# Tuning a minibinder for shikimate kinase

The target was shikimate kinase from an unclassified Lactobacillus, an enzyme that phosphorylates shikimate on the way to the aromatic amino acids.

Target sequence: MNQNPIVLIGFMGVGKTSVGAFLAKKTKVNFCDTDKMITKTEGATPGEIFNKKGEPYFRRIESQILEQALKNNGVISTGGGIVEVKRNIHLLKKSKATIVYLYGDLPHIMHRLLRNTKRPIVERSTTRQLHDLWERRNQMYRAIADIVVDSTDKRNNVIAAEVNLGVALKNRKELTKKDIEDSSKILALEIEIERLNHKKQDIENQLSTQRFINVIKRGSKQHRR

Starting minibinder, 94 residues: MDKEELVREIFRAIREGDVERIIELLEEFVKRYPGDREAYVPIYIKVFRLIDDLKRRGEEELMRRFFDRSAKYLDKMLSFLMPSEKFGYLLYVS

A model of the two together, with the target as the first chain:
């Protein structure tokens, strides 16, 4: 059964690119990042384009690149601001792509951004402005997403397993009448869903075992004192 | 009270949700240790998480009042933590 493209949407800092690249590698499909495609085409980063040529120009290029990216099968990571333009929402909704919102709460996003920042300070942004942007975009992402996956404090392999399971469940829910009458398609999908559930459970068990090992190691160090 | 003790008290007050105590301690910390980026990161994140937790618990009025009172200290911390005016652009653009 051919897979529809997977489009990752979500706020900056949730790990769309790293999760997307990991997911594409594990499922042996192509990966593209619309911000990197913009940079390659324009010779400048999205931020640079926005600053020099303004938002209307940037959003037009963003839409063109999104439309190009949607022609590919595989995993597509998008910029967090793609929901700011109605044309982009229209392109996503008309596509066959499964739209996955990688959710991250704002403290988690800020933690990742602030820990990795060896870069310039934003003098005019306030905590209120950041909160309000996140709240507004959270609603916009949820409005267009087929699947929401919480990436908060999760490693890429856990997130990818949840995405794969969510996609399989969506595919089961959207089976056509013809698909249902094809017992081999139903069986194959149920086998895949069962496999994905077991894989997710195995990952969770491995994480629980590692936490137990770490507790024992900490106890051993305290004894030597 | 030295710096490490003050940070521990801030974290304890946050864990307990003692919003009046948090405001008092934030004011003291920002005054005594301006520009302490290493301490500011975990303090900013934990206070912001409490704001988010209050919202999720349905305590909207308490969350609003705490956010309004803490914002000036959070914004002082942010001015030392956010390295350029382009950070807001990056969030909005990307």
């Amino acid at each position: 059964m051919n897979q529809n493209p997977i489009v990752l949407i979500g706020f900056m800092g949730v790990g769309k690119t790293s999760v997307g690249a990991f997911l594409a590698k594990k499922t042996k499909v192509n990966f593209c990042d619309t911000d990197k495609m913009i940079t390659k085409t324009e010779g400048a980063t999205p931020g640079e384009i926005f600053n020099k040529k303004g938002e209307p120009y940037f959003r037009r290029i963003e839409s063109q690149i999104l439309e190009q990216a949607l022609k590919n099968n595989g995993v597509i990571s998008t910029g967090g601001g793609i929901v700011e333009v109605k044309r982009n929402i229209h392109l996503l909704k008309k596509s066959k792509a499964t739209i996955v919102y990688l959710y991250g709460d704002l403290p988690h996003i800020m933690h990742r951004l602030l820990r990795n920042t060896k870069r310039p300070i934003v003098e005019r942004s306030t905590t209120r402005q950041l909160h309000d942007l996140w709240e507004r975009r959270n609603q916009m992402y949820r409005a267009i997403a087929d699947i929401v996956v919480d990436s908060t404090d999760k490693r890429n392999n856990v997130i990818a397993a949840e995405v794969n399971l969510g996609v399989a469940l969506k595919n089961r829910k959207e089976l056509t009448k013809k698909d249902i009458e094809d017992s081999s398609k139903i069986l194959a999908l149920e086998i895949e869903i069962e496999r994905l559930n077991h894989k997710k459970q195995d990952i969770e068990n491995q994480l629980s075992t590692q936490r137990f090992i770490n507790v024992i190691k900490r106890g051993s160090k305290q004894h030597r004192r | 009270m030295d710096k490490e003790e003050l940070v521990r008290e801030i974290f304890r007050a946050i864990r307990e949700g003692d919003v009046e105590r948090i405001i008092e301690l934030l004011e003291e910390f920002v005054k005594r240790y301006p520009g302490d980026r290493e301490a500011y990161v975990p303090i900013y994140i934990k206070v912001f998480r409490l704001i988010d937790d209050l919202k999720r618990r349905g305590e909207e009025e308490l969350m609003r009042r705490f956010f309004d009172r803490s914002a000036k200290y959070l914004d002082k911390m942010l001015s030392f933590l956010m390295p350029s005016e382009k950070f807001g652009y990056l969030l909005y653009v990307s």

The site took in target loops around M12 and G80, helical residues from P46 to R59, and the helices and loops from D105 to R137. All structures and binding effects here were computed, and none was measured.

The starting design, which could not be placed reliably on the target, served as the first running best.

## D75S/V93P

Relative to the running best, D75S/V93P reduced predicted binding. It removed a charge from binder helix 4 and stiffened the C-terminal loop with proline. Neither design had a dependable pose, so contacts could not explain the loss.

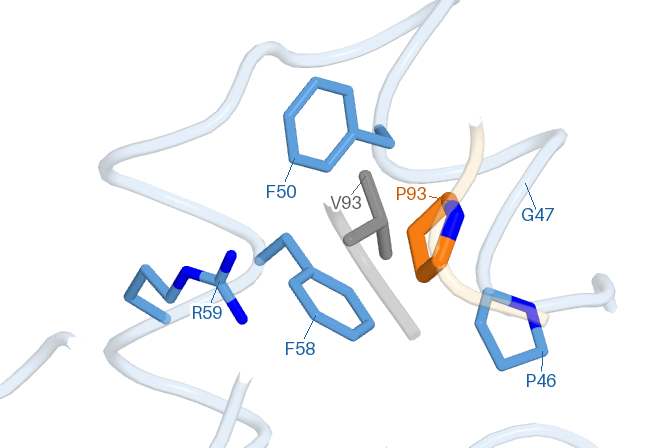
Binder V93P with target P46, G47, F50, F58 and R59, showing the old side chain in gray, the new one in orange and target residues in blue. Each close-up shows one of several predicted models, with close polar atoms joined by dashes; the discussion ignores those that don't recur across predictions.

## S84P/K86Y

For S84P/K86Y, the computed verdict was neutral. Adding a proline and trading a charge for a ring, both in the binder's C-terminal loop, left its placement uncertain. Neither replacement was kept.

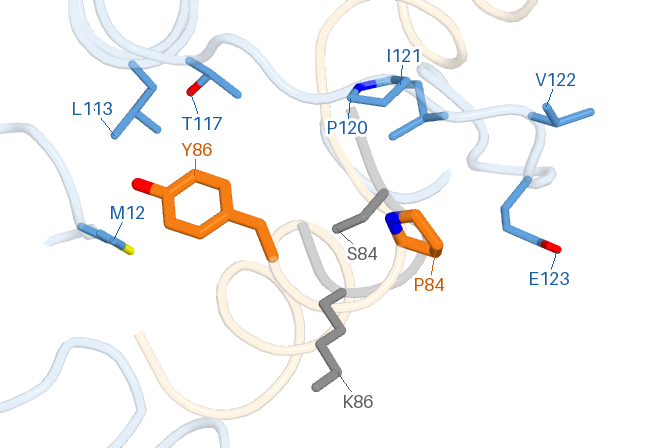
Binder S84P/K86Y with target M12, L113, T117 and P120 through E123.

## F80L/G88F

Under F80L/G88F, the modelled interface became neither stronger nor weaker. Helix 4 lost an aromatic ring and the loop acquired one in place of a flexible glycine. No clear pose emerged, and the starting design stayed.

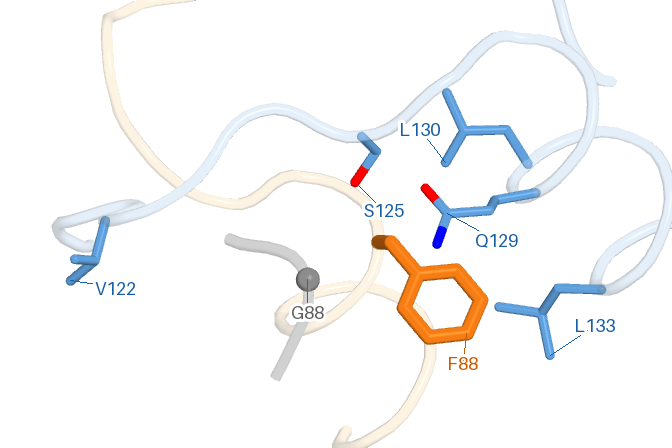
Binder G88F with target V122, S125, Q129, L130 and L133.

## D68L

D68L lowered predicted binding and was dropped. It replaced an acid on helix 4 with a hydrophobic side chain, but with both poses uncertain, no particular contact could be blamed.

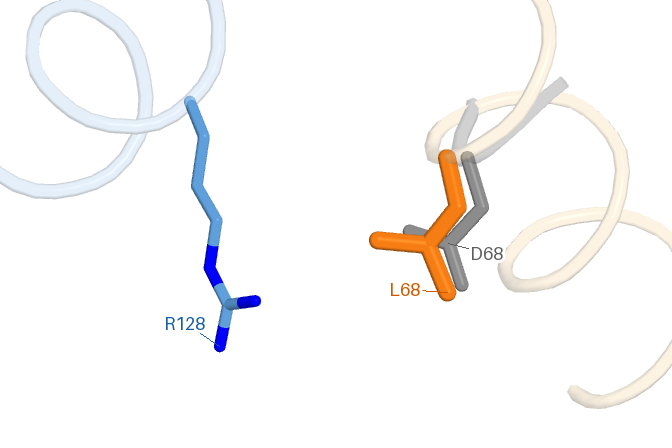
Binder D68L with target R128.

## R8E/F48M

The verdict on R8E/F48M was a predicted gain, and the binder now had a credible pose. Its M48, on helix 3, rested against target L106, P107 and T127, while E8, on helix 1, made no lasting target contact.

Flexible methionine may have fitted that patch better than a rigid ring. The charge reversal could also have helped indirectly, and neither replacement was tested alone. Both entered the running best.

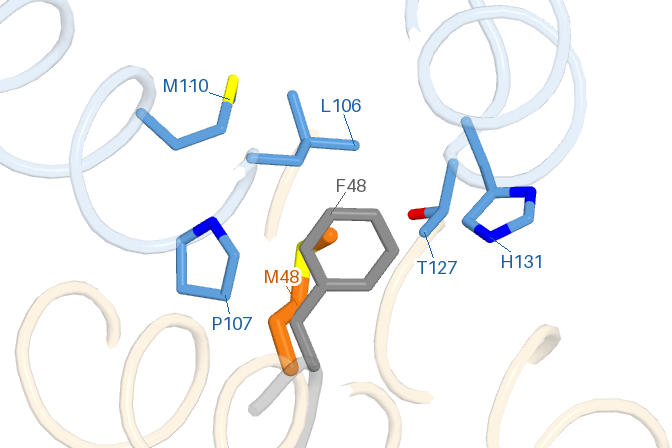
Binder F48M with target L106, P107, M110, T127 and H131.

## F67Y/L91K

With F67Y/L91K, the predicted interface became far weaker, and the pose was no longer reliable. Binder F67, on helix 4, had lain against target T127, R128 and H131. In the loop, binder L91 had touched target F11, M12 and L113, with a backbone hydrogen bond to R137.

A lysine among those greasy neighbors was plausibly costly, as was an extra hydroxyl on a packed ring. The pair was discarded.

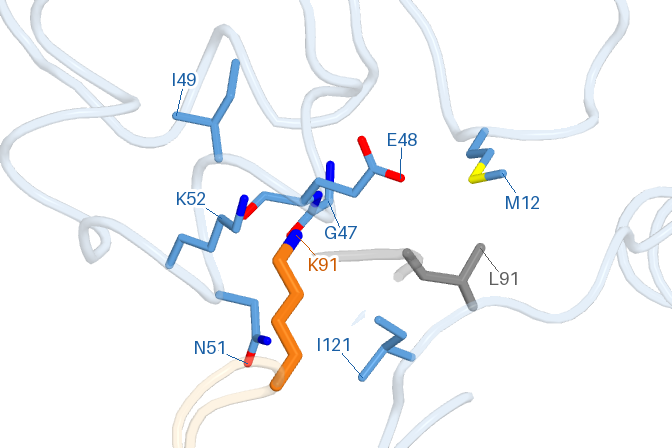
Binder L91K, laid onto the earlier design's pose, with target M12, G47, N51, K52 and I121.

## L78A/Y89W

L78A/Y89W reduced computed binding and was not kept. On helix 4, binder L78 had only grazed the target, as did the alanine. Binder loop residue Y89 had packed against target F50 and V122 and hydrogen-bonded to the N51 backbone. Tryptophan touched G47, F50 and N51 without that bond.

Elsewhere, binder M82 and P83 picked up target M110 and I121, respectively, while binder M48 lost P107. The new packing apparently did not repay the losses.

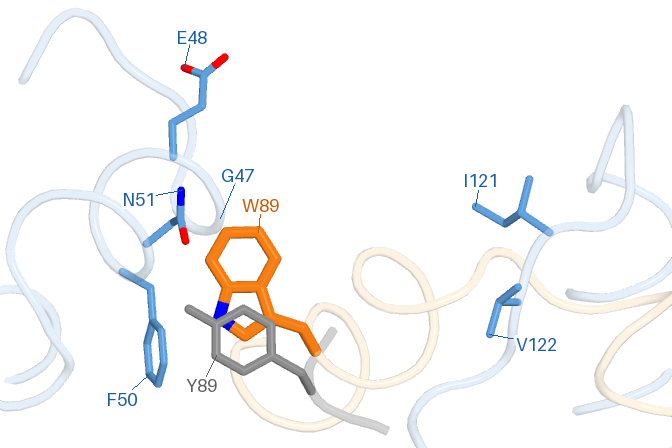
Binder Y89W with target G47, E48, F50, N51, I121 and V122.

## R49E/F87Y

R49E/F87Y came out neutral in the prediction, leaving the running best unchanged. On helix 3, binder R49 had formed a salt bridge with target D105; glutamate kept only the packing against P107.

In the loop, binder F87 had contacted target M110, L113 and L130 and shared a backbone hydrogen bond with E123. Tyrosine lay against I121 instead, and binder V41 gained target L114. The tie could have hidden opposing effects.

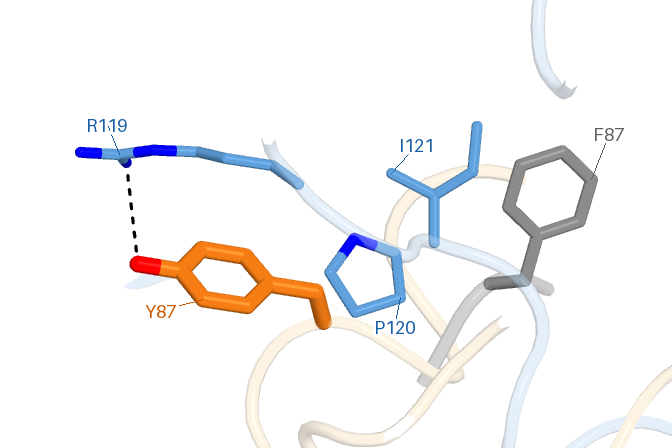
Binder F87Y, with the old binder laid onto the new pose, beside target R119, P120 and I121.

## F67Y/L90V

Under F67Y/L90V, the modelled interface weakened sharply, and the mutant was rejected. With no trustworthy pose, neither the contacts of binder F67 with target T127, R128 and H131 nor that of loop residue L90 with target M12 could be recovered.

A second collapse involving F67Y cast suspicion on the hydroxyl, although the shorter valine might also have struggled to reach M12.

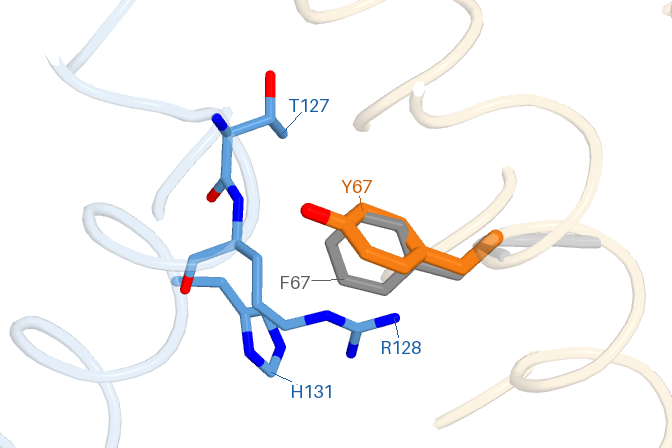
Binder F67Y, laid onto the earlier design's pose, with target T127, R128 and H131.

## D75Q/Y92R

D75Q/Y92R greatly reduced predicted binding, left the placement unresolved and was discarded. Binder D75 had touched target T126 and hydrogen-bonded to both the backbone and side chain of T127, a job well suited to a short carboxylate.

Binder loop residue Y92 had sat among target F50, E55, E84 and L133, hydrogen-bonding to E55 and, through its backbone, to R59 and R137. Glutamine may have been too long, or arginine a poor substitute for the ring despite the nearby acids.

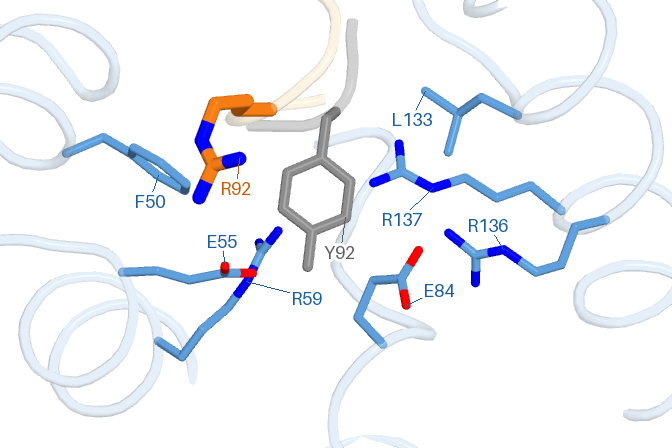
Binder Y92R with target F50, E55, R59, E84, L133 and R137.

## F87Y

For F87Y alone, the computed verdict was a gain, and it joined the running best. Tyrosine packed against target P120, giving up phenylalanine's contacts with M110, L113, L130 and the E123 backbone.

That exchange did not obviously explain the improvement, though the more polar ring may have favored another loop arrangement. The result did imply that R49E had cancelled the benefit earlier, probably by replacing a salt bridge with repulsion.

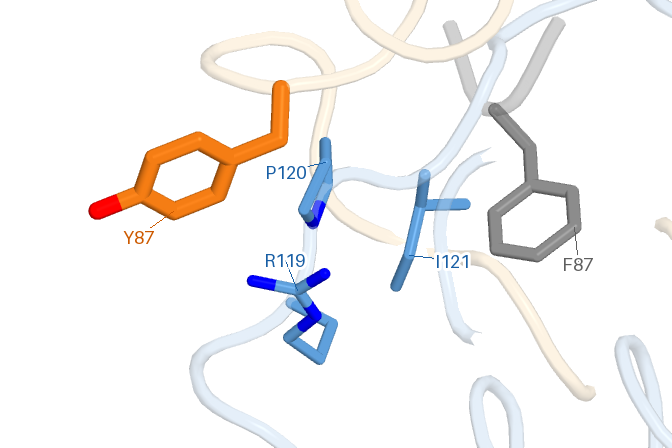
Binder F87Y near target R119, P120 and I121, with the old binder laid onto the new pose.

## Y40F/R49Y

Y40F/R49Y left the predicted interface about as strong as before and was not adopted. Binder position 40, on helix 3, had no persistent target contact with either ring. Tyrosine at 49 stayed against target P107 but gave up the salt bridge to D105.

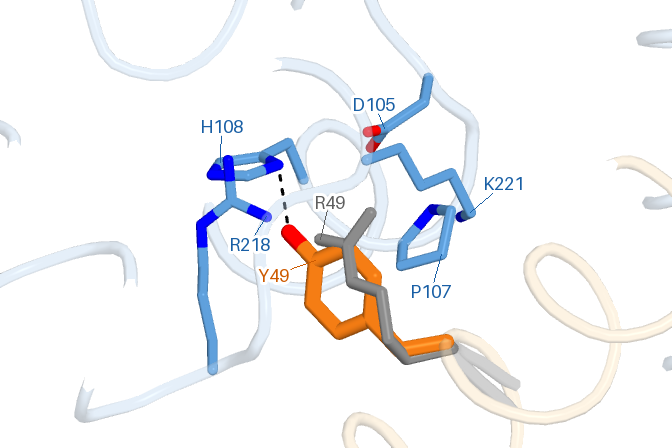
Binder R49Y with target D105, P107, H108, R218 and K221.

## R49Y

On its own, R49Y reduced predicted binding and was set aside. The tyrosine packed against target D105 and P107 and hydrogen-bonded to the H108 backbone, seemingly a poor return for the lost charge pair. Y40F may have offset this cost in the previous mutant, but the contacts did not show how.

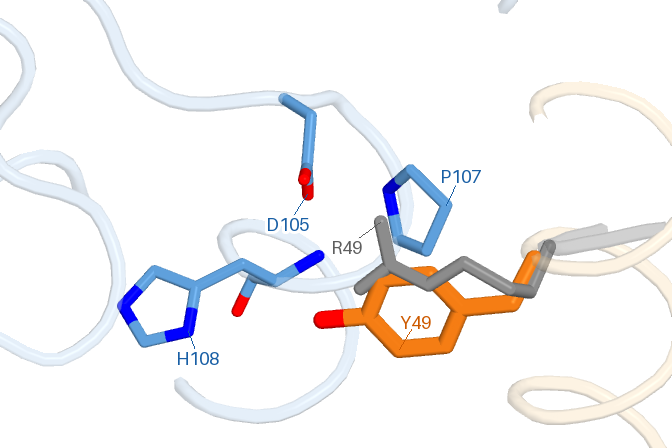
Binder R49Y with target D105, P107 and H108.

## R49Y/Y92N

The verdict on R49Y/Y92N was a predicted loss, so the running best held. Binder Y49 again reached the target H108 backbone and lacked the salt bridge. The small asparagine at 92 retained only target F50 and the backbone bond to R59.

Its neighbors shifted too. Binder V93 and S94 gained backbone bonds to target G81 and R137, respectively, but L91 lost target M12, and V93 lost P46 and R59. Since R49Y was unfavorable alone, asparagine's share remained unclear.

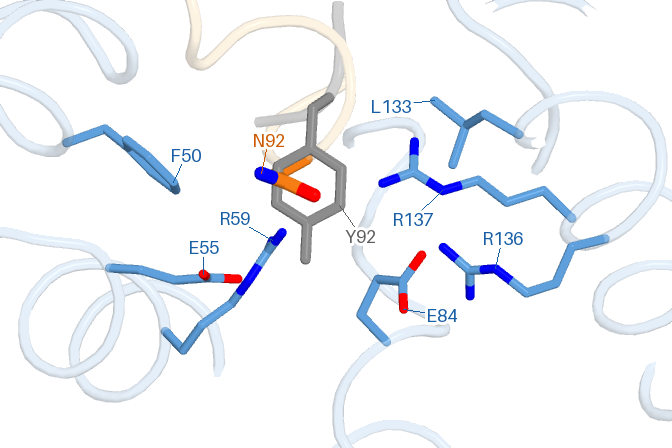
Binder Y92N with target F50, E55, R59, E84, L133 and R137.

## P83L/Y92F

Under P83L/Y92F, the computed interface became weaker, and neither replacement was kept. In the binder loop, leucine packed against target T117 and I121, where proline had only brushed I121.

Phenylalanine at 92 kept just target L133 and the backbone bond to R137. Binder M82 also lost target L114, and V93 lost P46. The tyrosine's hydrogen bond to E55 may have held the ring in place, though P83L could also have disturbed the loop.

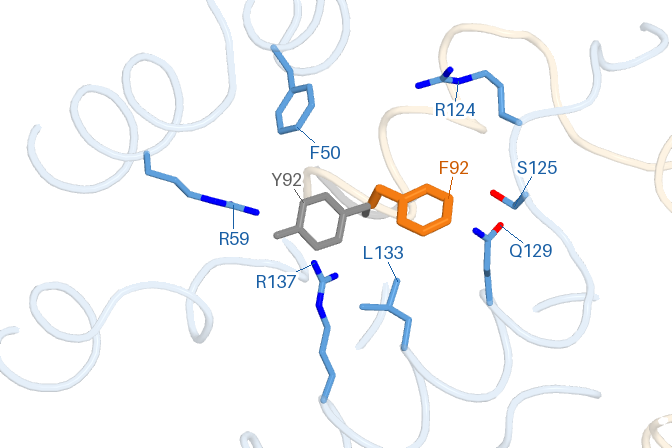
Binder Y92F with target F50, R59, R124, S125, Q129, L133 and R137.

## D52N/P83R

D52N/P83R improved predicted binding by a large margin and became the running best. Binder D52, on helix 3, had packed against target P107 with its negative charge close to target D105. Neutral asparagine only skimmed both, and the loop's new R83 scarcely reached target V122.

Meanwhile, binder V41, M82 and L91 gained packing against target L114, E123 and L113, respectively. Relief of repulsion was a plausible cause, but removing proline may also have let the loop settle, and the two were never separated.

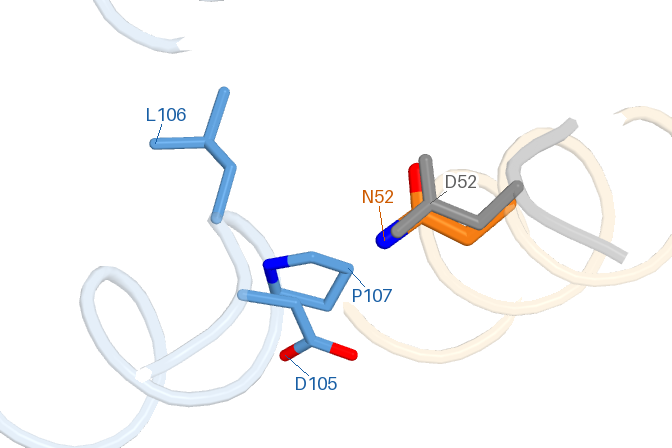
Binder D52N with target D105, L106 and P107.

## F67D/K86R

For F67D/K86R, the verdict was a large predicted loss, with no reliable pose, and the pair was rejected. Binder K86 had made only glancing contact with target N51, and arginine preserved its charge. The likelier cause was F67D, which put a small acid where a ring had covered target T127, R128 and H131.

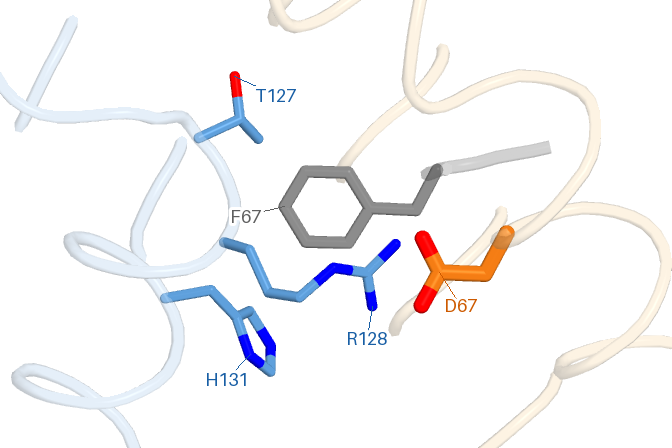
Binder F67D with target T127, R128 and H131.

## What this target wants from a binder

The best design overall carried R8E/F48M/D52N/P83R/F87Y. Its predicted binding was far better than the starting design's, and its interface was modelled with confidence.

Final sequence: MDKEELVEEIFRAIREGDVERIIELLEEFVKRYPGDREAYVPIYIKVMRLINDLKRRGEEELMRRFFDRSAKYLDKMLSFLMRSEKYGYLLYVS

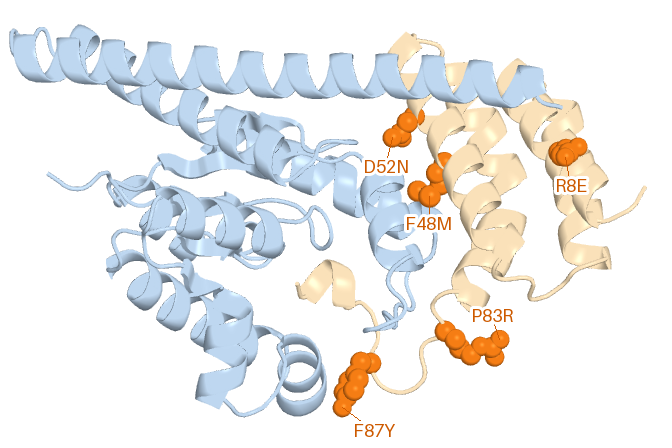
The whole final complex, with the target pale blue, the binder pale orange and side chains that differ from the start as orange spheres.

On binder helix 3, the predictions favored hydrophobic V41, I45 and M48 against the target surface from L106 to L114. Near target D105, they favored arginine at 49 and, together with R83 in the loop, neutral asparagine at 52. Binder K55 added a salt bridge to target E135.

On helix 4, the favored design kept phenylalanine at 67 against target T127, R128 and H131, an acid at 68 paired with R128, and aspartate at 75 hydrogen-bonded to T127.

In the binder loop, the predictions favored tyrosine at 87, hydrophobic side chains at 82, 90, 91 and 93, and tyrosine at 92 for both packing and a hydrogen bond to target E55. The backbone of binder residues 91 to 94 also bonded to target R59, G80, G81, E123 and R137.

The predictions argued against acids facing target D105, a charge at binder 91, and replacing binder F67, D75 or Y92. Most of these cautions came from paired replacements, so the blame on any one position remained an inference.